# Fitting a helical minibinder to an HMA domain

The site on this HMA domain-containing protein from Thermotogae posed a problem of mixed chemistry: its strands placed greasy side chains right beside arginines, glutamates and a glutamine. A binder had to cover the former without leaving the latter short of water or polar partners.

Target sequence: MPRVIRLFQIRNEISENDAEKIVARLRLLDGIVKAQADVASGVIEVEYENAIIDRYIIQEELSELGFDMLI

Starting binder, 83 residues: SDEAFERAVEAFRAELRRFVEAYAGGGEPFQRAGYAILRDGYLELLRLAGSERSLEYLYRAFTEMFDEVDRAFRAWLRREAAR

This is the structural model for those sequences.
């Protein structure tokens, strides 16, 4: 199964609570293997199965929570 | 300066390209090493970016580089599927 390992940079500063919401939301999605967030850098690390989910779906999910991604 | 920063990003890109050329046949180990190189380089260069112009350059360059590593890994996957 094709896996993708990628980081996403969040546009705005995030709190620890924001990071927890982001990671919890991602971990519920089919195809997400790993998700981690770093508050200090605003970076989300994600490993996902591209046959099930793609980066655009991930970007959309985070946008619905109020978090826009720069990469 | 923005020009010095952009040169630093391009130096990193040249190193990444050499890595991809040398190791793209390595499968999942290549994918994981490529990600680690990109993550570490991104975070280091992010700390050096001192302007909106440099940040925009950084985001664009790294979007391209993550796509390059992913493309190389997917090419390996397609070759494996054809065996």
């Amino acid at each position: 199964m094709p896996r993708v390992i990628r980081l996403f940079q969040i546009r705005n500063e995030i709190s620890e609570n924001d990071a927890e919401k982001i990671v919890a939301r991602l971990r519920l999605l089919d195809g997400i293997v790993k998700a981690q967030a770093d508050v200090a850098s605003g970076v989300i690390e994600v490993e996902y199965e591209n046959a099930i989910i793609d980066r655009y779906i991930i970007q959309e999910e985070l946008s619905e929570l109020g978090f826009d991604m720069l990469i | 300066s923005d020009e010095a920063f952009e040169r630093a990003v391009e130096a990193f890109r040249a190193e990444l390209r050499r890595f991809v050329e040398a190791y793209a046949g390595g499968g999942e180990p290549f994918q994981r090493a490529g990600y680690a190189i990109l993550r570490d380089g991104y975070l280091e260069l992010l700390r050096l970016a001192g302007s909106e112009r440099s940040l925009e350059y950084l985001y664009r360059a790294f979007t391209e580089m993550f796509d390059e590593v992913d493309r190389a890994f997917r090419a390996w996957l397609r070759r494996e599927a054809a065996r």

Structures and the effects of each change were inferred from computer predictions, not measured. Each variant was made from the best design so far, called the parent.

## Y59L

Binder Tyr59, in helix 3, rested against target Leu70 and Ile71. In the prediction, Y59L rendered the binder less sticky toward the target, and it was dropped. Leucine reached the same two residues, so it may simply have filled the space less well than the ring.

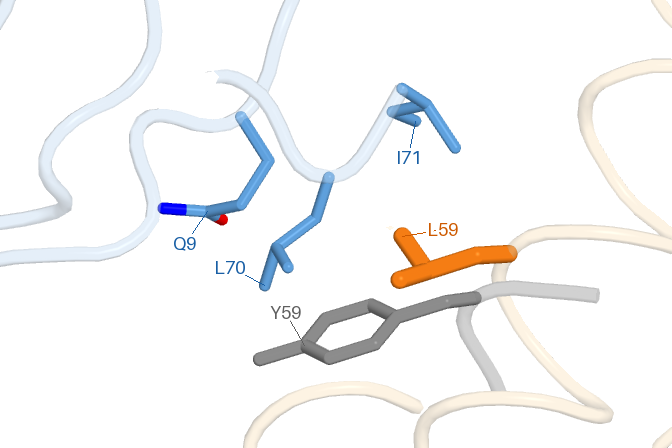
Y59L near target Gln9, Leu70 and Ile71, with the old side chain gray, the new one orange and target residues blue. In every panel, a dashed line is a polar contact in that particular model; the discussion ignores those that don't recur across predictions.

## R32I, R39A and F66I

In binder helix 2, Arg32 lay against target Ile5, near Arg3, and paired with Glu47, while Arg39 touched target Leu7. Phe66, in helix 3, covered target Arg6 and Leu7. This variant's affinity was estimated to be far lower than the parent's. No reliable binding arrangement emerged. Losing a salt bridge and hydrophobic cover together could explain that, but no single change could be blamed.

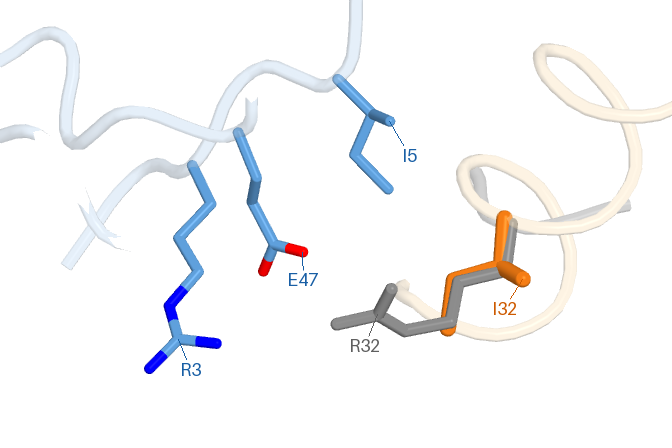
R32I overlaid on the parent's pose, with target Arg3, Ile5 and Glu47.

## Y35K, R39N and T63Y

Binder Tyr35, in helix 2, lay across target Ile5, Arg6 and Leu7 and hydrogen-bonded to Glu45. Binder Arg39 touched that same leucine, and Thr63 in helix 3 grazed target Arg6, Arg55, Leu70 and Ile71. Together the changes lowered predicted affinity sharply, leaving no trustworthy pose. Removing one ring from the strand or crowding in another could have been responsible.

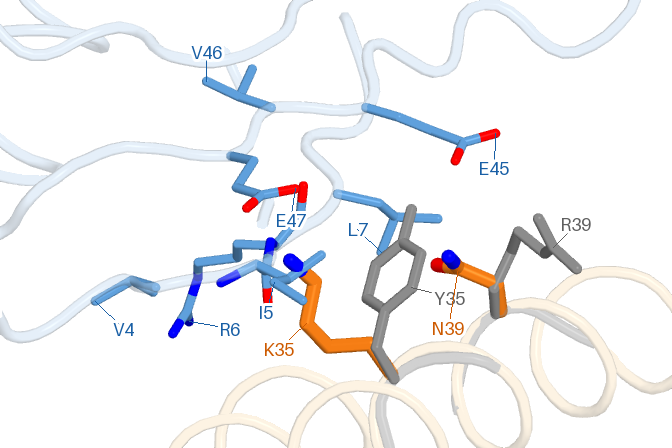
Y35K and R39N overlaid on the parent's pose, with target Val4 to Leu7 and Glu45 to Glu47.

## R18E, L55R and D70E

Binder Arg18 (helix 1) and Leu55 (helix 3) had no lasting target contact, and Asp70 (helix 3) only brushed target Val4. With these changes, the binder's modelled hold tightened, and the variant became the parent.

Glu70 formed a salt bridge with target Arg6. Binder Glu28 bonded to the backbone of target Arg3, while binder Gln31 moved its backbone bond from there to Ile5. The new polar contacts may have helped, though the two changes away from the interface could equally have mattered.

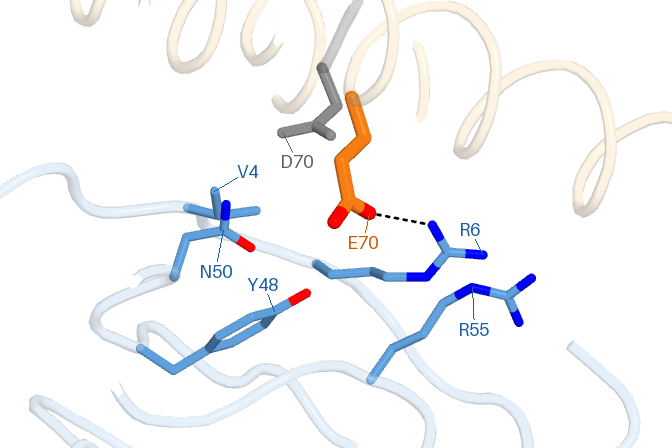
D70E with target Val4, Arg6 and Asn50.

## G26L

Binder Gly26, in helix 1, made no consistent contact with the target. Predicted binding improved with G26L, which was carried forward.

The leucine made none either, but the pose shifted. Binder Arg39 paired with target Glu45, binder Tyr35 reached target Val4, and binder Gln31 returned to the backbone of target Arg3 as Glu28 let go. Replacing a flexible glycine perhaps steadied the binder's fold.

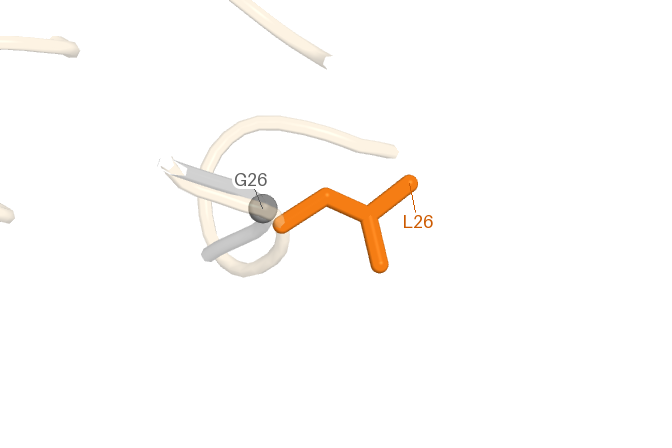
G26L with the old binder overlaid on the new pose and no target residue close enough to draw.

## L46A, Y59R and D67G

Binder Leu46, in helix 2, touched target Gln9. Binder Tyr59 now bonded to the backbone of target Leu7 amid Phe8, Gln9, Leu70 and Ile71, and Asp67 in helix 3 paired with target Arg6. These changes rendered the modelled binder far less sticky, with no dependable pose. The lost ring, the lost charge pair and a helix-weakening glycine were all plausible causes.

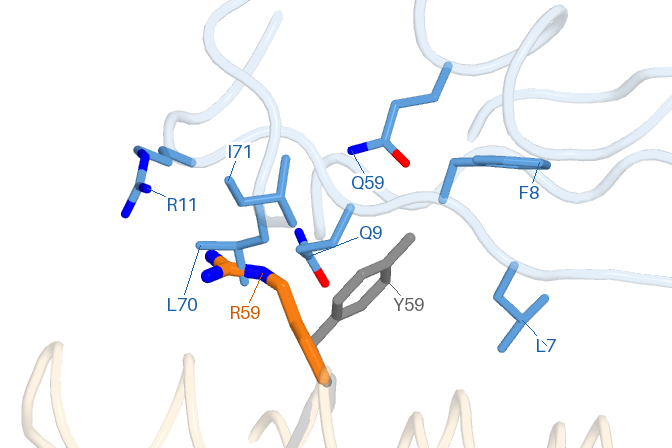
Y59R overlaid on the parent's pose, with target Leu7, Phe8, Gln9, Leu70 and Ile71.

## L46H

Here binder Leu46, which leaned on target Gln9, was changed alone. The variant's affinity was estimated to be lower than the parent's. Histidine hardly reached Gln9, the pose shifted, and binder Leu43 lost target Val43. The rigid polar ring probably fitted this spot less comfortably.

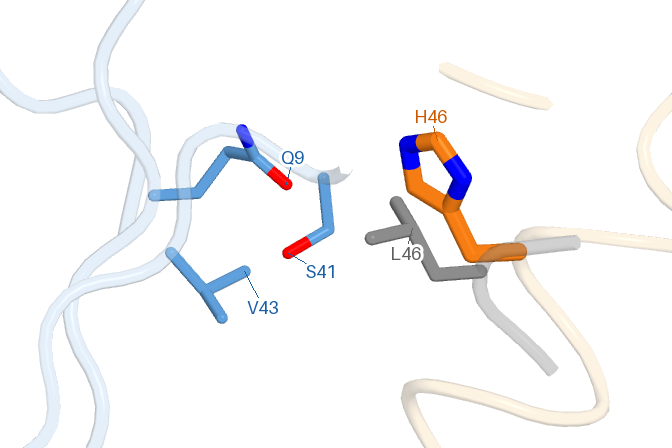
L46H with target Gln9, Ser41 and Val43.

## L46S, Y59W and D67Q

Binder Leu46 met target Gln9, binder Tyr59 sat between the target's strand and its Leu70 and Ile71, and binder Asp67 paired with target Arg6. The combination cut predicted affinity steeply, and the binder could not be placed with confidence. Tryptophan may have been too bulky, and glutamine could not form the salt bridge, but the effects were not separated.

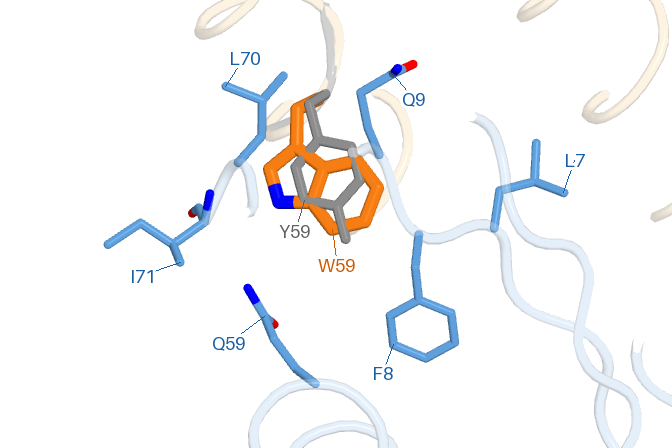
Y59W overlaid on the parent's pose, with target Leu7, Phe8, Gln9, Leu70 and Ile71.

## L77R

Binder Leu77, late in helix 3, only skimmed target Pro2. With L77R, the computed hold loosened greatly. Arginine actually made fuller contact with Pro2, while binder Leu46 lost target Gln9. Those small differences did not explain so large a drop.

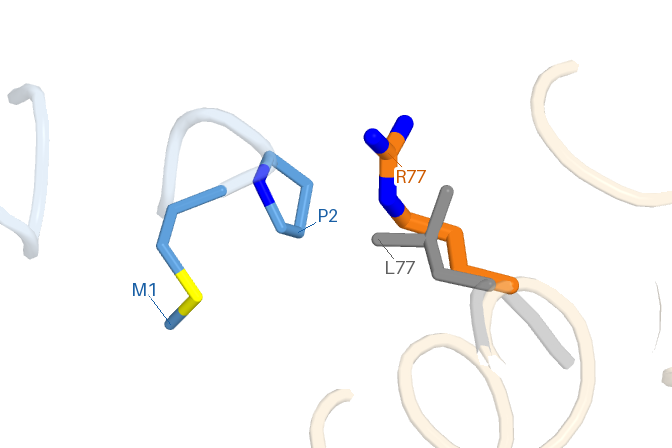
L77R with target Met1 and Pro2.

## L46Q

Binder Leu46 offered target Gln9 a purely nonpolar contact. Predicted binding worsened with L46Q, so the parent stayed. Glutamine hydrogen-bonded to Gln9, but the pose shifted, and binder Arg39 lost target Glu45 as binder Arg32 gained target Glu47. The new bond apparently did not pay for the rearrangement.

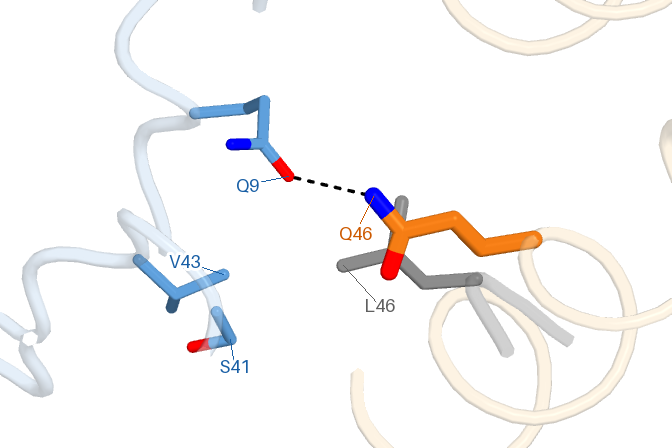
L46Q with target Gln9, Ser41 and Val43.

## E70D

Binder Glu70 touched target Val4, paired with Arg6 and hydrogen-bonded to Asn50. Restoring aspartate rendered the binder stickier in the prediction, and this became the parent.

Asp70 kept only the salt bridge, while binder Tyr42 gained target Val43 and binder Leu46 eased off target Gln9. The shorter acid may have held the arginine at less cost in flexibility. This also suggested that the earlier gain owed more to R18E or L55R than to D70E, although G26L had since altered the setting.

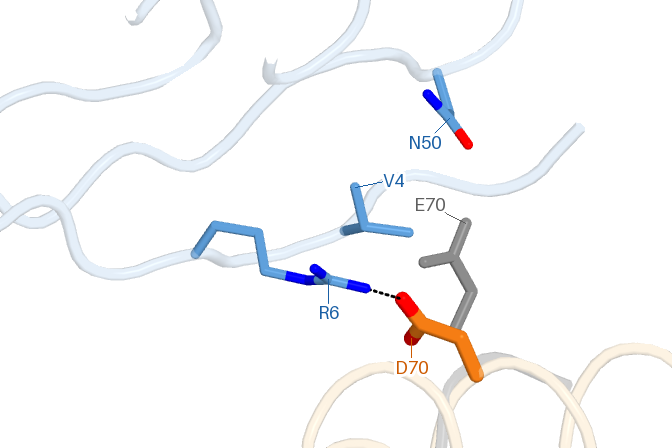
E70D with target Val4, Arg6 and Asn50.

## W76F

Binder Trp76, in helix 3, had no persistent target contact. The W76F variant's affinity was estimated to be close to the parent's, and it was not kept. Phenylalanine also stayed clear of the target, so either ring seemed adequate.

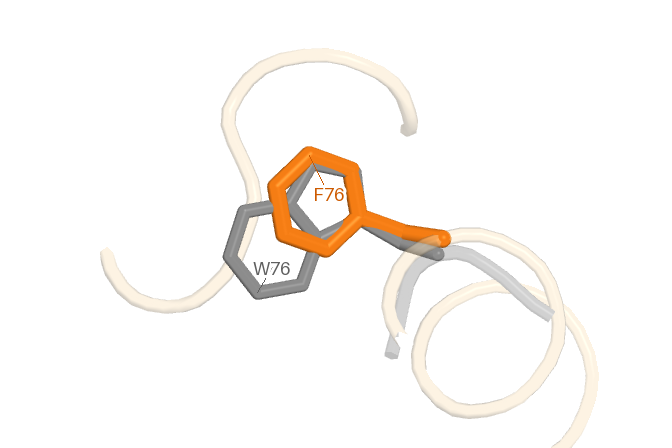
W76F, with no target residue close enough to draw.

## L46Q alongside Asp70

In this parent, binder Leu46 only grazed target Gln9, Ser41 and Val43. This time L46Q left predicted affinity about unchanged, and leucine stayed.

Glutamine hydrogen-bonded to target Gln9 and the Ser41 backbone, while binder Tyr59 switched its backbone partner from target Leu7 to Gln9. The added bonds may only have repaid the cost of stripping water from the amide. Evidently the effect of this change depended on the parent.

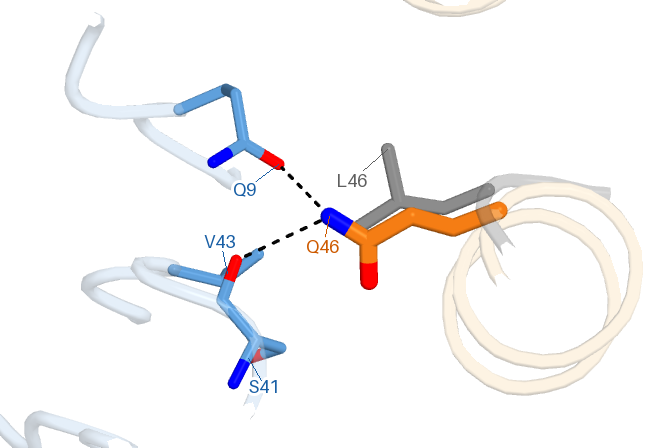
L46Q with target Gln9, Ser41 and Val43.

## R74E

Binder Arg74, in helix 3, hydrogen-bonded to target Asn50. With R74E, the modelled hold was essentially unchanged, and the parent was retained. Glutamate gave up the bond and merely brushed target Pro2, suggesting that this peripheral contact was worth little.

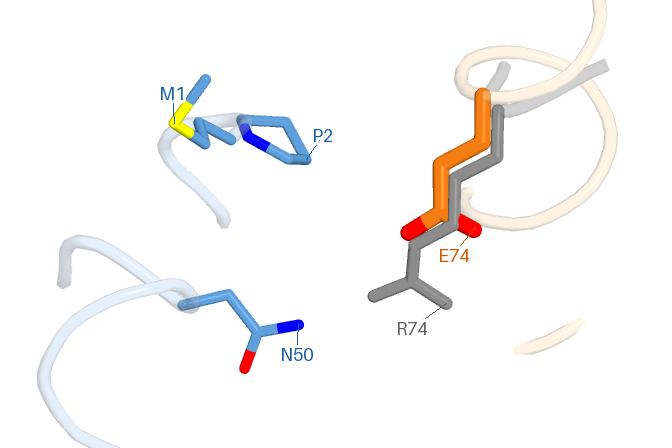
R74E with target Met1, Pro2 and Asn50.

## R32L, F66Y and D67E

Binder Arg32 engaged target Glu47 and the Arg3 backbone. Binder Phe66 covered target Ile5, Arg6 and Leu7, and binder Asp67 paired with that Arg6. Predicted binding worsened greatly with the three changes.

Leu32 scarcely reached target Arg3, and Glu67 turned to target Arg55. Tyr66 still touched target Arg6 and bonded to the Leu7 backbone, which binder Tyr59 released. Lost charge pairing or a hydroxyl intruding on a greasy patch could each have contributed.

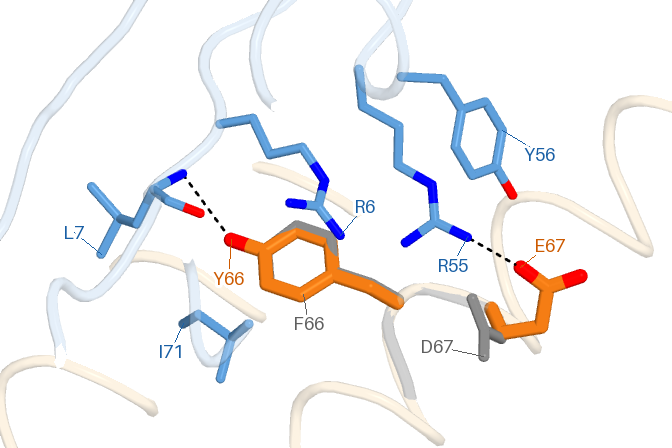
F66Y and D67E with target Arg6, Leu7 and Arg55, the old binder overlaid on the new pose.

## Y42L

Binder Tyr42, in helix 2, lay against target Leu7 and Val43 and hydrogen-bonded to Gln9. Y42L alone rendered the binder far less sticky in the prediction, and no convincing pose remained. The site probably needed tyrosine's reach, its hydroxyl or both.

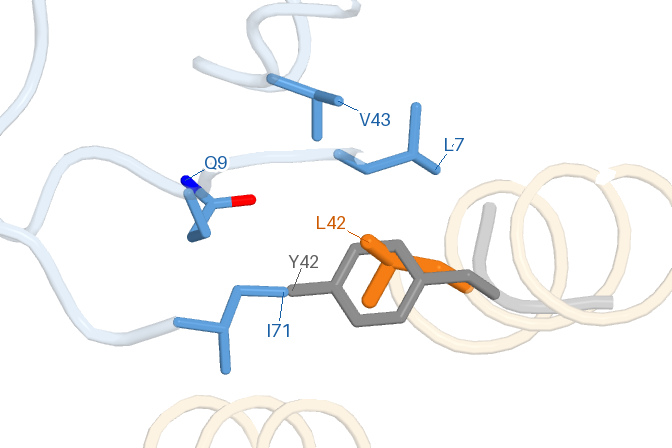
Y42L overlaid on the parent's pose, with target Leu7, Gln9, Val43 and Ile71.

## F73V

Binder Phe73, in helix 3, made only glancing contact with target Pro2. The variant's affinity was estimated to be far below the parent's. Valine had no stable target contact, binder Tyr42 slid off target Val43, and binder Glu52 and Glu56 lost their salt bridges to target Arg11. Such distant effects suggested that the ring had supported the helical bundle.

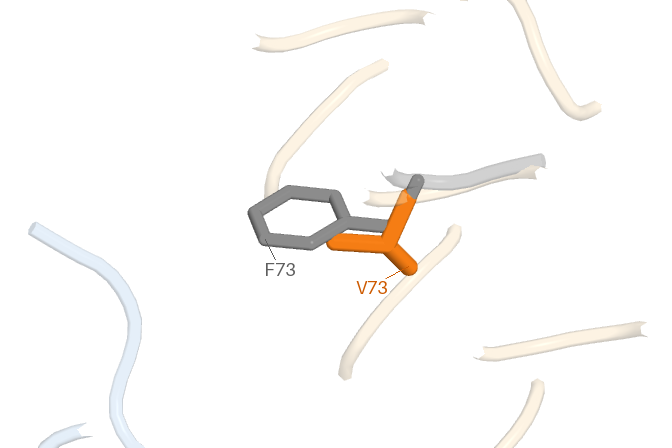
F73V with the old binder overlaid on the new pose and no target residue close enough to draw.

## R60M

Binder Arg60, in helix 3, just reached target Ile71. R60M lowered computed affinity markedly. Methionine did not engage the target, the pose shifted, and binder Tyr42 and Glu52 lost target Val43 and Arg11, respectively. Arginine may have helped position its helix, but its own slight contact did not explain the loss.

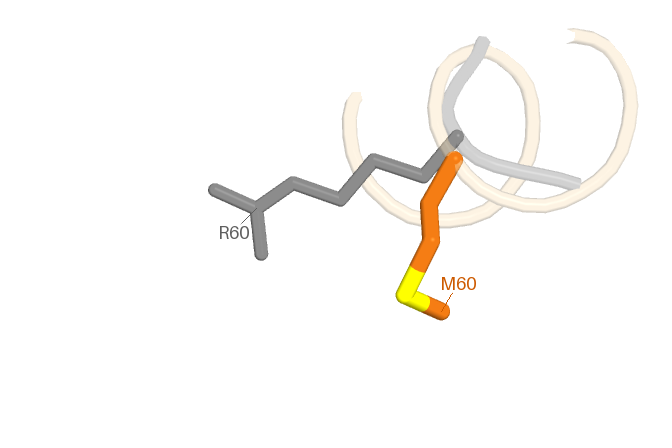
R60M with the old binder overlaid on the new pose and no target residue close enough to draw.

## The resulting design and what the target favored

The best design carried R18E, G26L and L55R, with position 70 back at aspartate. It was predicted to bind far better than the start, with a confidently modelled interface.

Final sequence: SDEAFERAVEAFRAELREFVEAYAGLGEPFQRAGYAILRDGYLELLRLAGSERSREYLYRAFTEMFDEVDRAFRAWLRREAAR

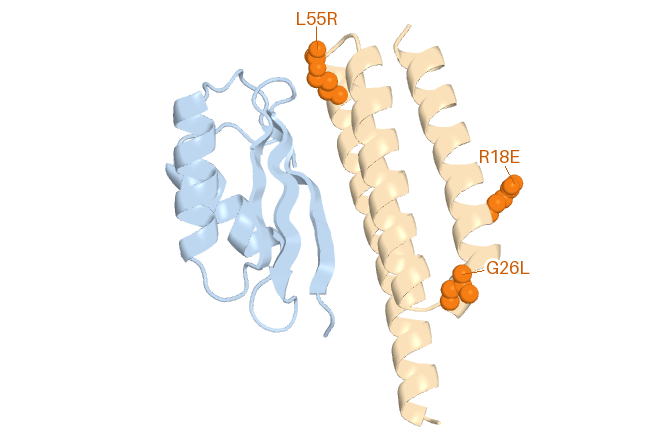
The final complex, with the target pale blue, the binder pale orange and side chains that differ from the start as orange spheres.

None of the retained changes touched the target steadily, so their benefit was presumably indirect. At the interface itself, the predictions favored an aromatic center on binder helices 2 and 3. Tyr35 covered target Val4 and Ile5, and Phe66 covered target Ile5 through Leu7. Tyr42 and Tyr59 combined hydrophobic contact with hydrogen bonds to target Gln9 and the Leu7 backbone, respectively. Only those last two rings were tested singly, and leucine replaced neither successfully.

Around that center, the favored design matched charges. Binder Arg32 and Arg39 faced target Glu47 and Glu45, binder Glu52 and Glu56 faced target Arg11, and binder Asp67 and Asp70 faced target Arg6, with the shorter acid preferred at 70. Leucine was never bettered at binder position 46, while R74E and W76F were tolerated.

The predictions argued against shrinking the central rings, replacing several interface residues at once, or assuming that an extra hydrogen bond would help. They also favored keeping binder Arg60, Phe73 and Leu77, which hardly touched the target yet were costly to replace.